# Mutating a minibinder against YopX protein

Target, YopX protein: MIQANEVRIGNWIEYDNRFFQIDTIAEVFPTLNTGEFGIGVVDWNNIKPIELTEERLLQCGFIIRTQDDDAFAEYHHNGIFFKSTVFDVTEKCSVLVIIGLGKIEVHYLHQLQNLYFALTGKELEINL

Starting binder: MFEVGKEYNENQLIPFGSIKILSIRILEILEEDEEKNQAKATVLMTYIDKNGETKTTPIIVRPKLKQ

Backbone model:
């Protein structure tokens, strides 16, 4: 379940088995940019995060790398490397960034969008 | 197309979302898309909440008229 303090306008979320960007955030309800589908007012309890997968990372402009028969995805911007975990049969992955002595790991598309924005000041280009 | 000050009920609108919307009254039109018969607008939305009570709240939405 996504809470209002976890998202920004433009974050990608899942509703009704479709992907939408959050259009507005109001005290009572979020609204979605539905394109052709209409009004777009939903309950916070009905939206879900989008799992990171190989397919989603390709749609974010990540490129596939292979090392020792393992495959993962990587995105580089101005010295900052975003690297996925190794892809496996579960199709789910996470993305890591190393910062100094620590690391930040995210599991969902909206989290990746927000991490990228925090580190670069720019929105990640995503084509779903 | 949508007009400021006019109220549109649920049978005039393409439904979408999880909230039972009874009507919207247009307060301000922010964007229009005549090809889609749709707008982005600040509205007073009258809806039925999870307890079955009728409520009204201002909200920005992208309503679409039925043909």
């Amino acid at each position: 379940m996504i809470q209002a303090n976890e998202v920004r306008i433009g974050n990608w979320i899942e509703y009704d088995n479709r992907f939408f960007q959050i259009d507005t955030i109001a005290e009572v309800f979020p609204t979605l940019n539905t394109g052709e589908f209409g009004i777009g007012v939903v309950d916070w309890n009905n939206i879900k995060p989008i799992e990171l997968t190989e397919e989603r990372l390709l749609q974010c402009g990540f490129i596939i790398r292979t090392q020792d028969d393992d495959a993962f995805a990587e995105y580089h911007h101005n010295g900052i490397f975003f690297k996925s975990t190794v892809f496996d049969v579960t199709e789910k992955c996470s993305v890591l960034v190393i910062i100094g002595l620590g690391k930040i790991e995210v599991h969902y598309l909206h989290q990746l969008q927000n991490l990228y924005f925090a580190l670069t000041g720019k929105e990640l280009e995503i084509n779903l | 197309m949508f007009e400021v000050g006019k109220e549109y009920n649920e049978n005039q609108l393409i439904p979408f979302g999880s909230i039972k919307i009874l009507s919207i009254r247009i307060l301000e039109i922010l964007e229009e898309d005549e090809e889609k018969n749709q707008a982005k607008a600040t509205v007073l939305m009258t809806y039925i909440d999870k307890n079955g009570e009728t409520k009204t709240t201002p909200i920005i939405v992208r309503p679409k008229l039925k043909q």

All structures and effects described here are computed predictions rather than measurements.

## R62Y

The R62Y variant is predicted to bind the target worse and is dropped. In the parent sequence, loop residue Arg62 lies against the target's Asp23 and Asn33 and forms a salt bridge with the aspartate. The variant cannot be placed reliably on the target, but tyrosine lacks the positive charge, a plausible reason for the loss.

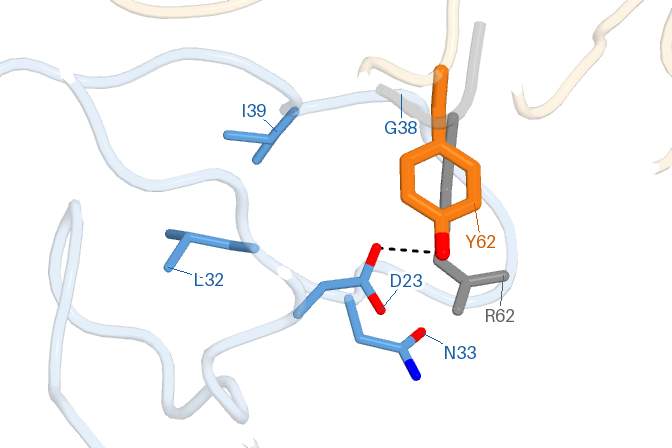
R62Y beside target Asp23, Asn33 and Ile39, with the old side chain gray, the new one orange and target residues blue. Each close-up shows one of several predicted models, with close polar atoms joined by dashes; the text follows the consensus of the predictions, so the two can differ.

## S18K+V61L

Together, S18K+V61L disfavor predicted binding, and the parent sequence stays. The binder's loop residue Ser18 is hydrogen-bonded to target Tyr15, Val41, Asp43 and Asn46, while its strand residue Val61 touches target Ile39. Both replacements are larger and might crowd these contacts, although the variant's binding mode is uncertain and neither mutation can be blamed alone.

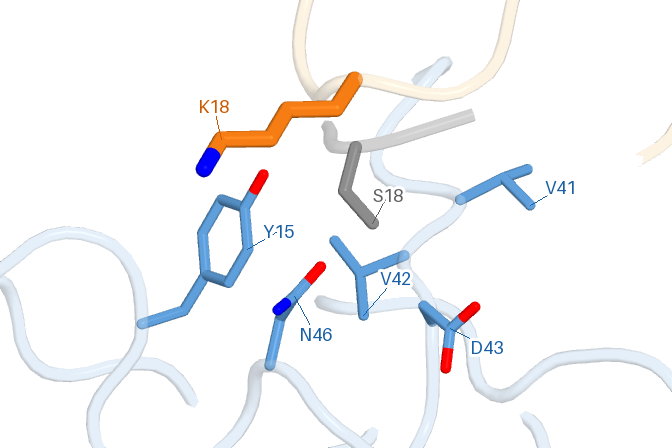
S18K among target Tyr15, Val41, Asp43 and Asn46.

## S18T

Against the parent sequence, S18T gives weaker predicted binding. Threonine keeps a hydroxyl that could serve target Asn46 and the Asp43 backbone, but adds a methyl group beside it. No dependable complex emerges, so it is only an inference that the site is too snug for this branch.

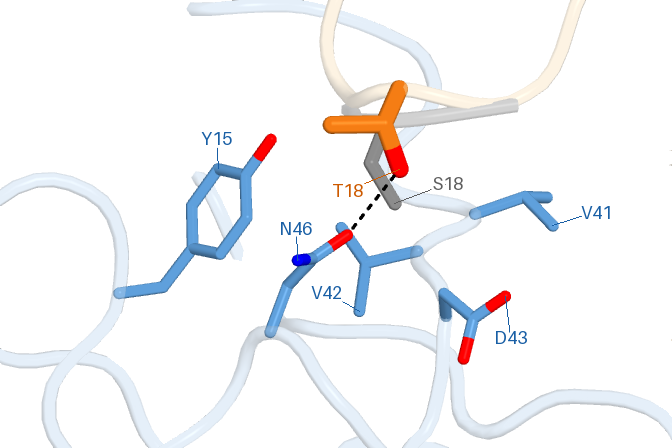
S18T beside target Tyr15, Asp43 and Asn46.

## K36R+V61L

Variant K36R+V61L is computed to lower affinity and is set aside. In the parent sequence, Lys36 rests on target Glu36 from a loop, and Val61 meets target Ile39. The mutations preserve charge and hydrophobicity, respectively, which suggests that shape matters. The new contacts are unresolved, however, and V61L again comes with a second mutation that could be responsible.

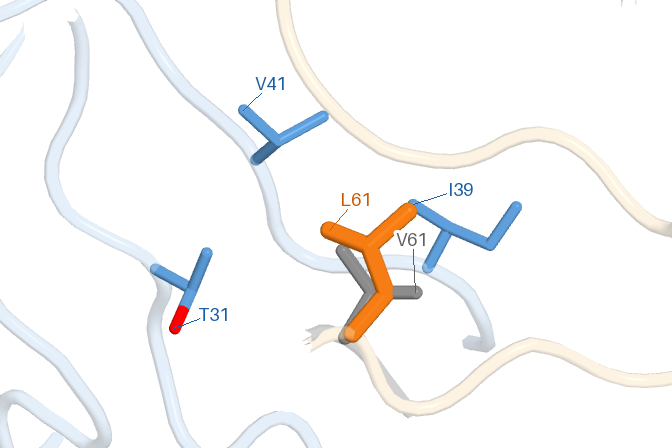
V61L near target Thr31, Ile39 and Val41.

## K40A

With K40A in place, the target is expected to be engaged less well than by the parent sequence. Lys40 reaches from the binder's third strand to form a salt bridge with target Asp23. Alanine has neither the length nor the charge to do so, which may explain the result, though the variant's placement is uncertain.

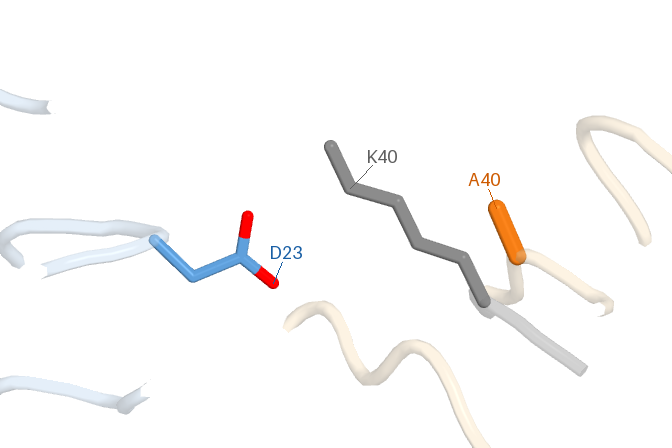
K40A near target Asp23, with the variant laid onto the parent's pose.

## F16K

The F16K variant is discarded, as its modelled binding is worse. Phe16 extends from a binder loop into a largely aromatic patch formed by target Tyr15, Phe20, Thr34, Phe37 and Gly38. The lysine variant has no trustworthy bound structure. A flexible, charged chain is probably a poor substitute for a flat ring that can be buried among other rings.

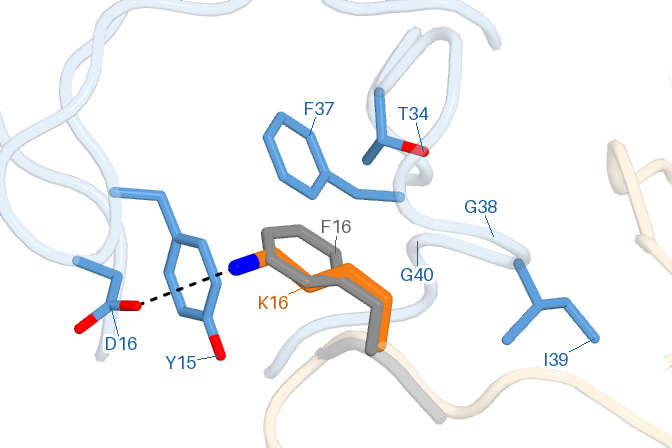
F16K among target Tyr15, Thr34, Phe37 and Gly38.

## S18V

S18V, within the same binder loop, disfavors predicted binding. Valine is branched like threonine and also lacks the hydroxyl that serine offers near target Asp43 and Asn46. Its contacts cannot be assigned, but crowding and lost hydrogen bonding are both reasonable explanations.

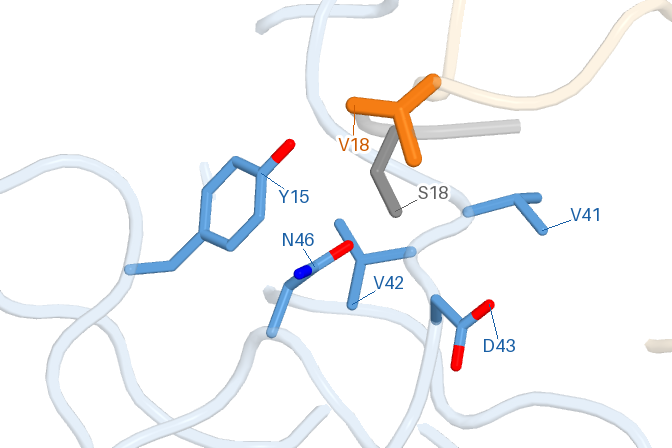
S18V beside target Tyr15, Val41, Asp43 and Asn46.

## F16H

Compared with the parent sequence, F16H is predicted to bind more weakly. Histidine retains a ring, but a smaller and more polar one, and its position on the target remains unclear. The patch around target Tyr15, Phe20 and Phe37 seems to need hydrophobic surface as well as a flat shape.

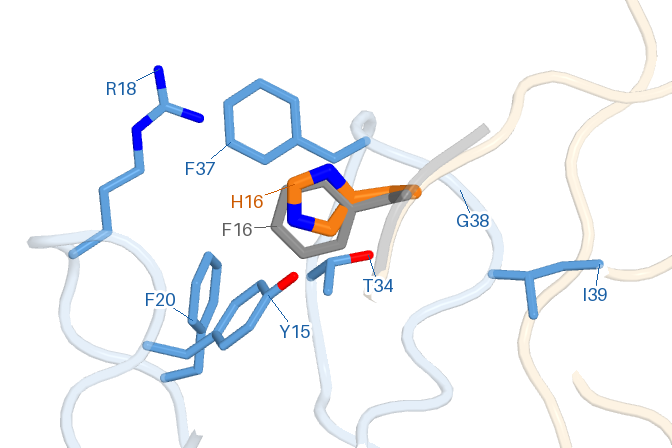
F16H among target Tyr15, Arg18, Phe20 and Phe37.

## F16I+M45K

Variant F16I+M45K is classed by the prediction as affinity-lowering. It removes the binder's Phe16 ring and puts a charge in place of Met45, a third-strand residue that lies against target Phe29 and Val41. Either change could spoil a hydrophobic contact. Their effects cannot be separated, and no reliable binding geometry is found.

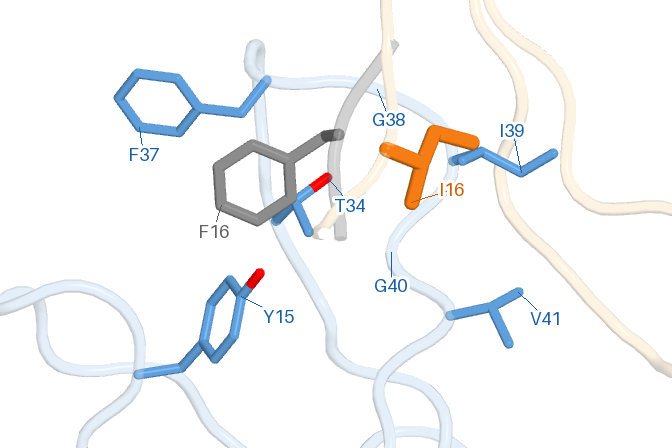
F16I near target Tyr15, Thr34 and Phe37, with the variant laid onto the parent's pose.

## R62F

With R62F, modelled engagement of the target is poorer than with the parent sequence. As with tyrosine, the bound arrangement is uncertain, and the ring cannot reproduce the salt bridge to target Asp23. Both results suggest that a bulky, neutral aromatic group is ill suited to this acidic spot.

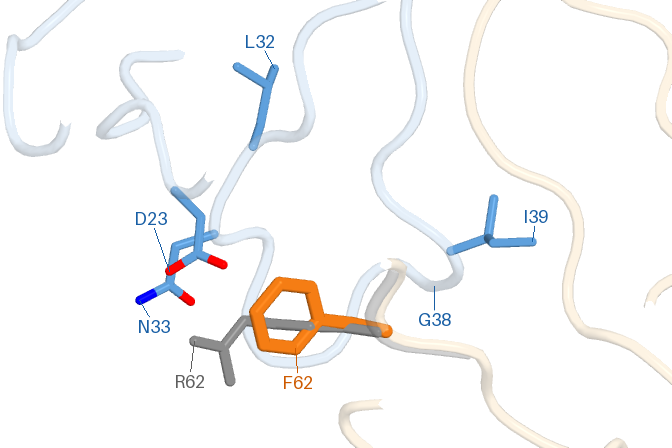
R62F beside target Asp23, Asn33 and Ile39.

## T57V

The T57V variant is expected to bind worse, so the starting binder remains the parent sequence. Thr57, on the binder's fourth strand, only grazes target Val28. Valine exchanges its hydroxyl for a methyl group and yields no well-defined complex. So marginal a contact does not explain the loss.

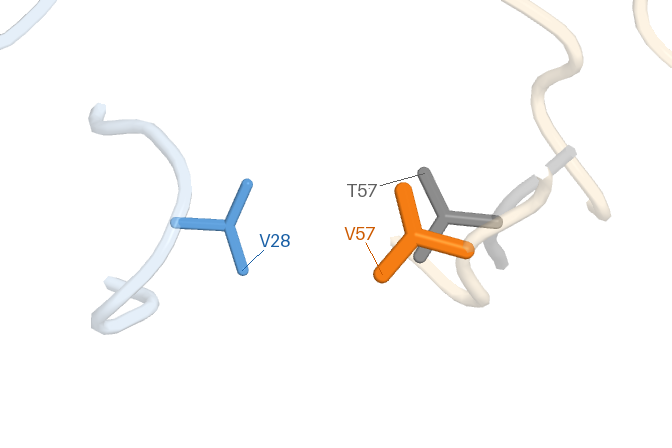
T57V near target Val28.

## P15Q

P15Q, in the binder loop that carries Phe16, greatly favors predicted binding, and this variant becomes the parent sequence. The residue itself makes little contact: Pro15 brushes target Phe37, and Gln15 brushes target Phe37 and Ile39.

The larger changes involve its neighbors. Binder Ile14 gains a main-chain hydrogen bond with the backbone of target Ile39, and binder Phe16 now meets target Asp16 and Arg18 while leaving Gly38. Binder Gly17 loses its hydrogen bond to target Tyr15. Proline restricts backbone rotation and has no amide hydrogen, so replacing it may free the loop to align with the target's main chain.

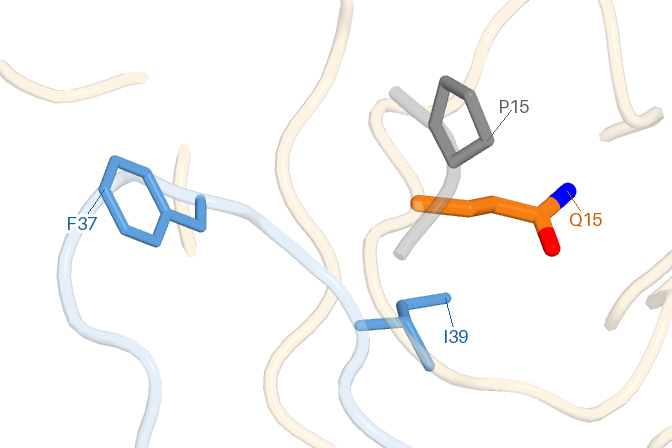
P15Q beside target Phe37 and Ile39.

## R62L

Relative to the new parent sequence, R62L is weaker in predicted binding and is not retained. Leu62 still touches target Asp23, but the salt bridge is gone. Elsewhere, binder Leu13 gains contact with target Ile39, and binder Phe16 loses contact with target Asp16. Covering a carboxylate without offering it a polar partner is a likely cost.

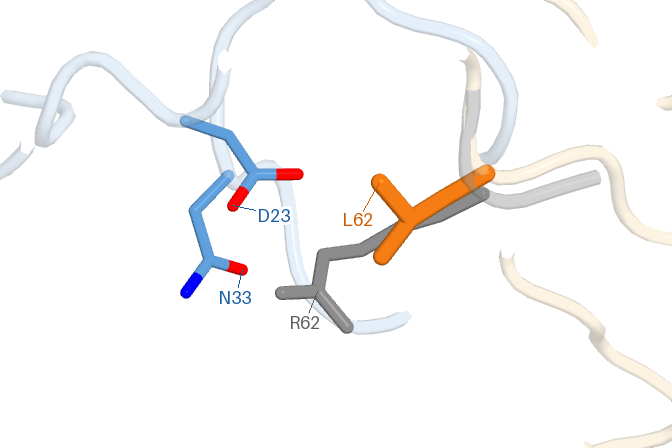
R62L beside target Asp23 and Asn33.

## I14P

Variant I14P is predicted to enhance affinity and is carried forward with P15Q. Pro14 gives up the contact that isoleucine makes with target Gly38, but keeps the backbone hydrogen bond with target Ile39, which proline can accept through its carbonyl. Binder Leu13 also settles against Ile39, and binder Gly17 regains its bond to target Tyr15.

Proline may steady a useful loop conformation here, even though removing it helps at the very next position. The value of rigidity appears to depend on exactly where it falls.

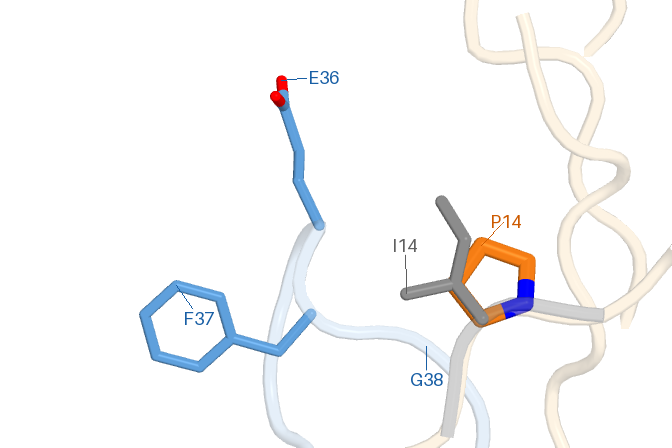
I14P near target Glu36, Phe37 and Gly38.

## P14K+S18K

With P14K+S18K in place, the target is predicted to be engaged worse than by the parent sequence, and neither mutation is kept. Lys14 preserves the backbone bond with target Ile39 and adds a hydrogen bond to the backbone of target Glu36. Lys18 retains only the backbone bond to target Tyr15, losing serine's close fit against that ring and its bonds to target Val41, Asp43 and Asn46.

Binder Lys64 gains contact with target Glu36, but binder Leu13, Phe16 and Gly17 lose their links to target Ile39, Asp16 and Tyr15, respectively. The dismantled serine network is a likely cause, in keeping with the other variants at position 18, though removing Pro14 may contribute.

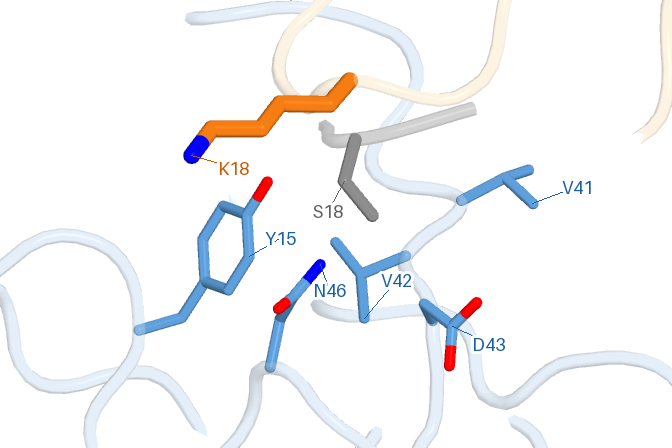
S18K among target Tyr15, Val41, Asp43 and Asn46.

## K40M+R62S

The K40M+R62S variant is predicted to bind better and is kept. In this parent sequence Lys40 no longer has a consistent target contact, so there is no steady salt bridge to lose, unlike in K40A. Met40 just skims target Asp23 and Thr24. Ser62 replaces arginine's salt bridge to Asp23 with a hydrogen bond.

Farther away, binder Gln15 gains a backbone hydrogen bond with target Phe37 and firmer contact with target Ile39. Binder Gly17 and Gln38 lose hydrogen bonds to target Tyr15 and Gly35, respectively, and binder Ile59 leaves target Thr31. A compact hydroxyl may satisfy Asp23 where nonpolar side chains or a bulky tyrosine do not, but the gain belongs to the pair of mutations.

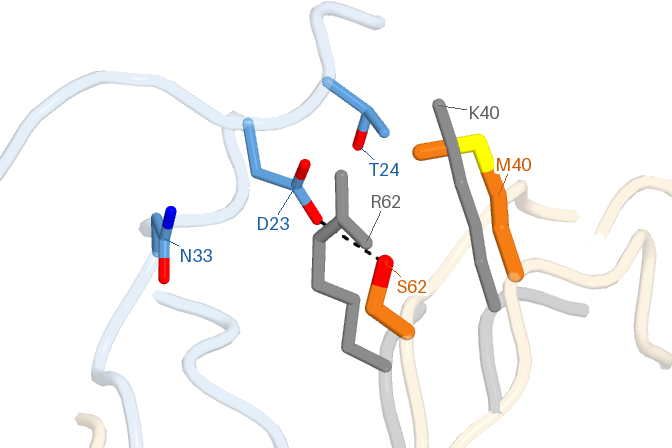
K40M+R62S beside target Asp23, Thr24 and Asn33.

## The design with I14P+P15Q+K40M+R62S

The best design carries I14P+P15Q+K40M+R62S. It is predicted to bind far better than the starting binder, and its interface is modelled with confidence.

Final binder: MFEVGKEYNENQLPQFGSIKILSIRILEILEEDEEKNQAMATVLMTYIDKNGETKTTPIIVSPKLKQ

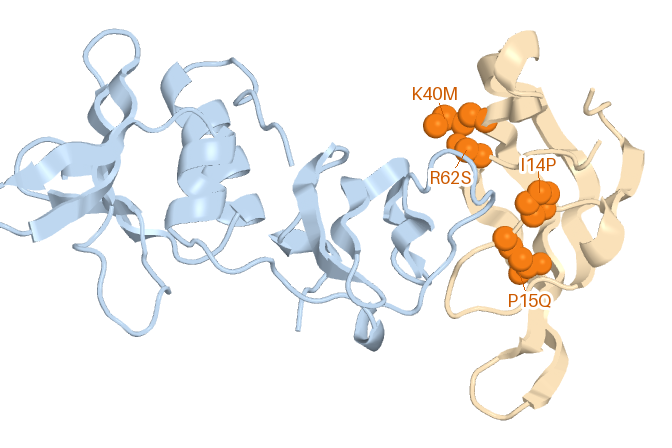
The whole final complex, with the target pale blue, the binder pale orange and the side chains that differ from the start as orange spheres.

## What YopX wants from a binder

The predictions favor a binder loop, spanning positions 13 to 19, whose backbone pairs with that of target Phe37, Ile39 and Val41. Proline suits position 14, while glutamine is much preferred to proline at 15. Binder position 16 does best with phenylalanine against the aromatic patch, and position 18 with a small, unbranched serine beside target Asp43 and Asn46.

The favored design also covers the target's hydrophobic residues. Binder Leu13, Ile21, Val61 and Pro63 gather around target Ile39. Binder Ile19 and Met45 span target Phe29 and Val41, with binder Tyr47 and Ile59 also on Phe29. These roles rest on the modelled contacts, as none of these residues is mutated alone. Target Asp23 appears to want a polar partner at binder position 62, either arginine or, alongside Met40, serine.

The predictions argue against polar or charged replacements for Phe16, larger or branched side chains at 18, aromatic residues or leucine at 62, and removing a salt bridge to target Asp23 with nothing in its place.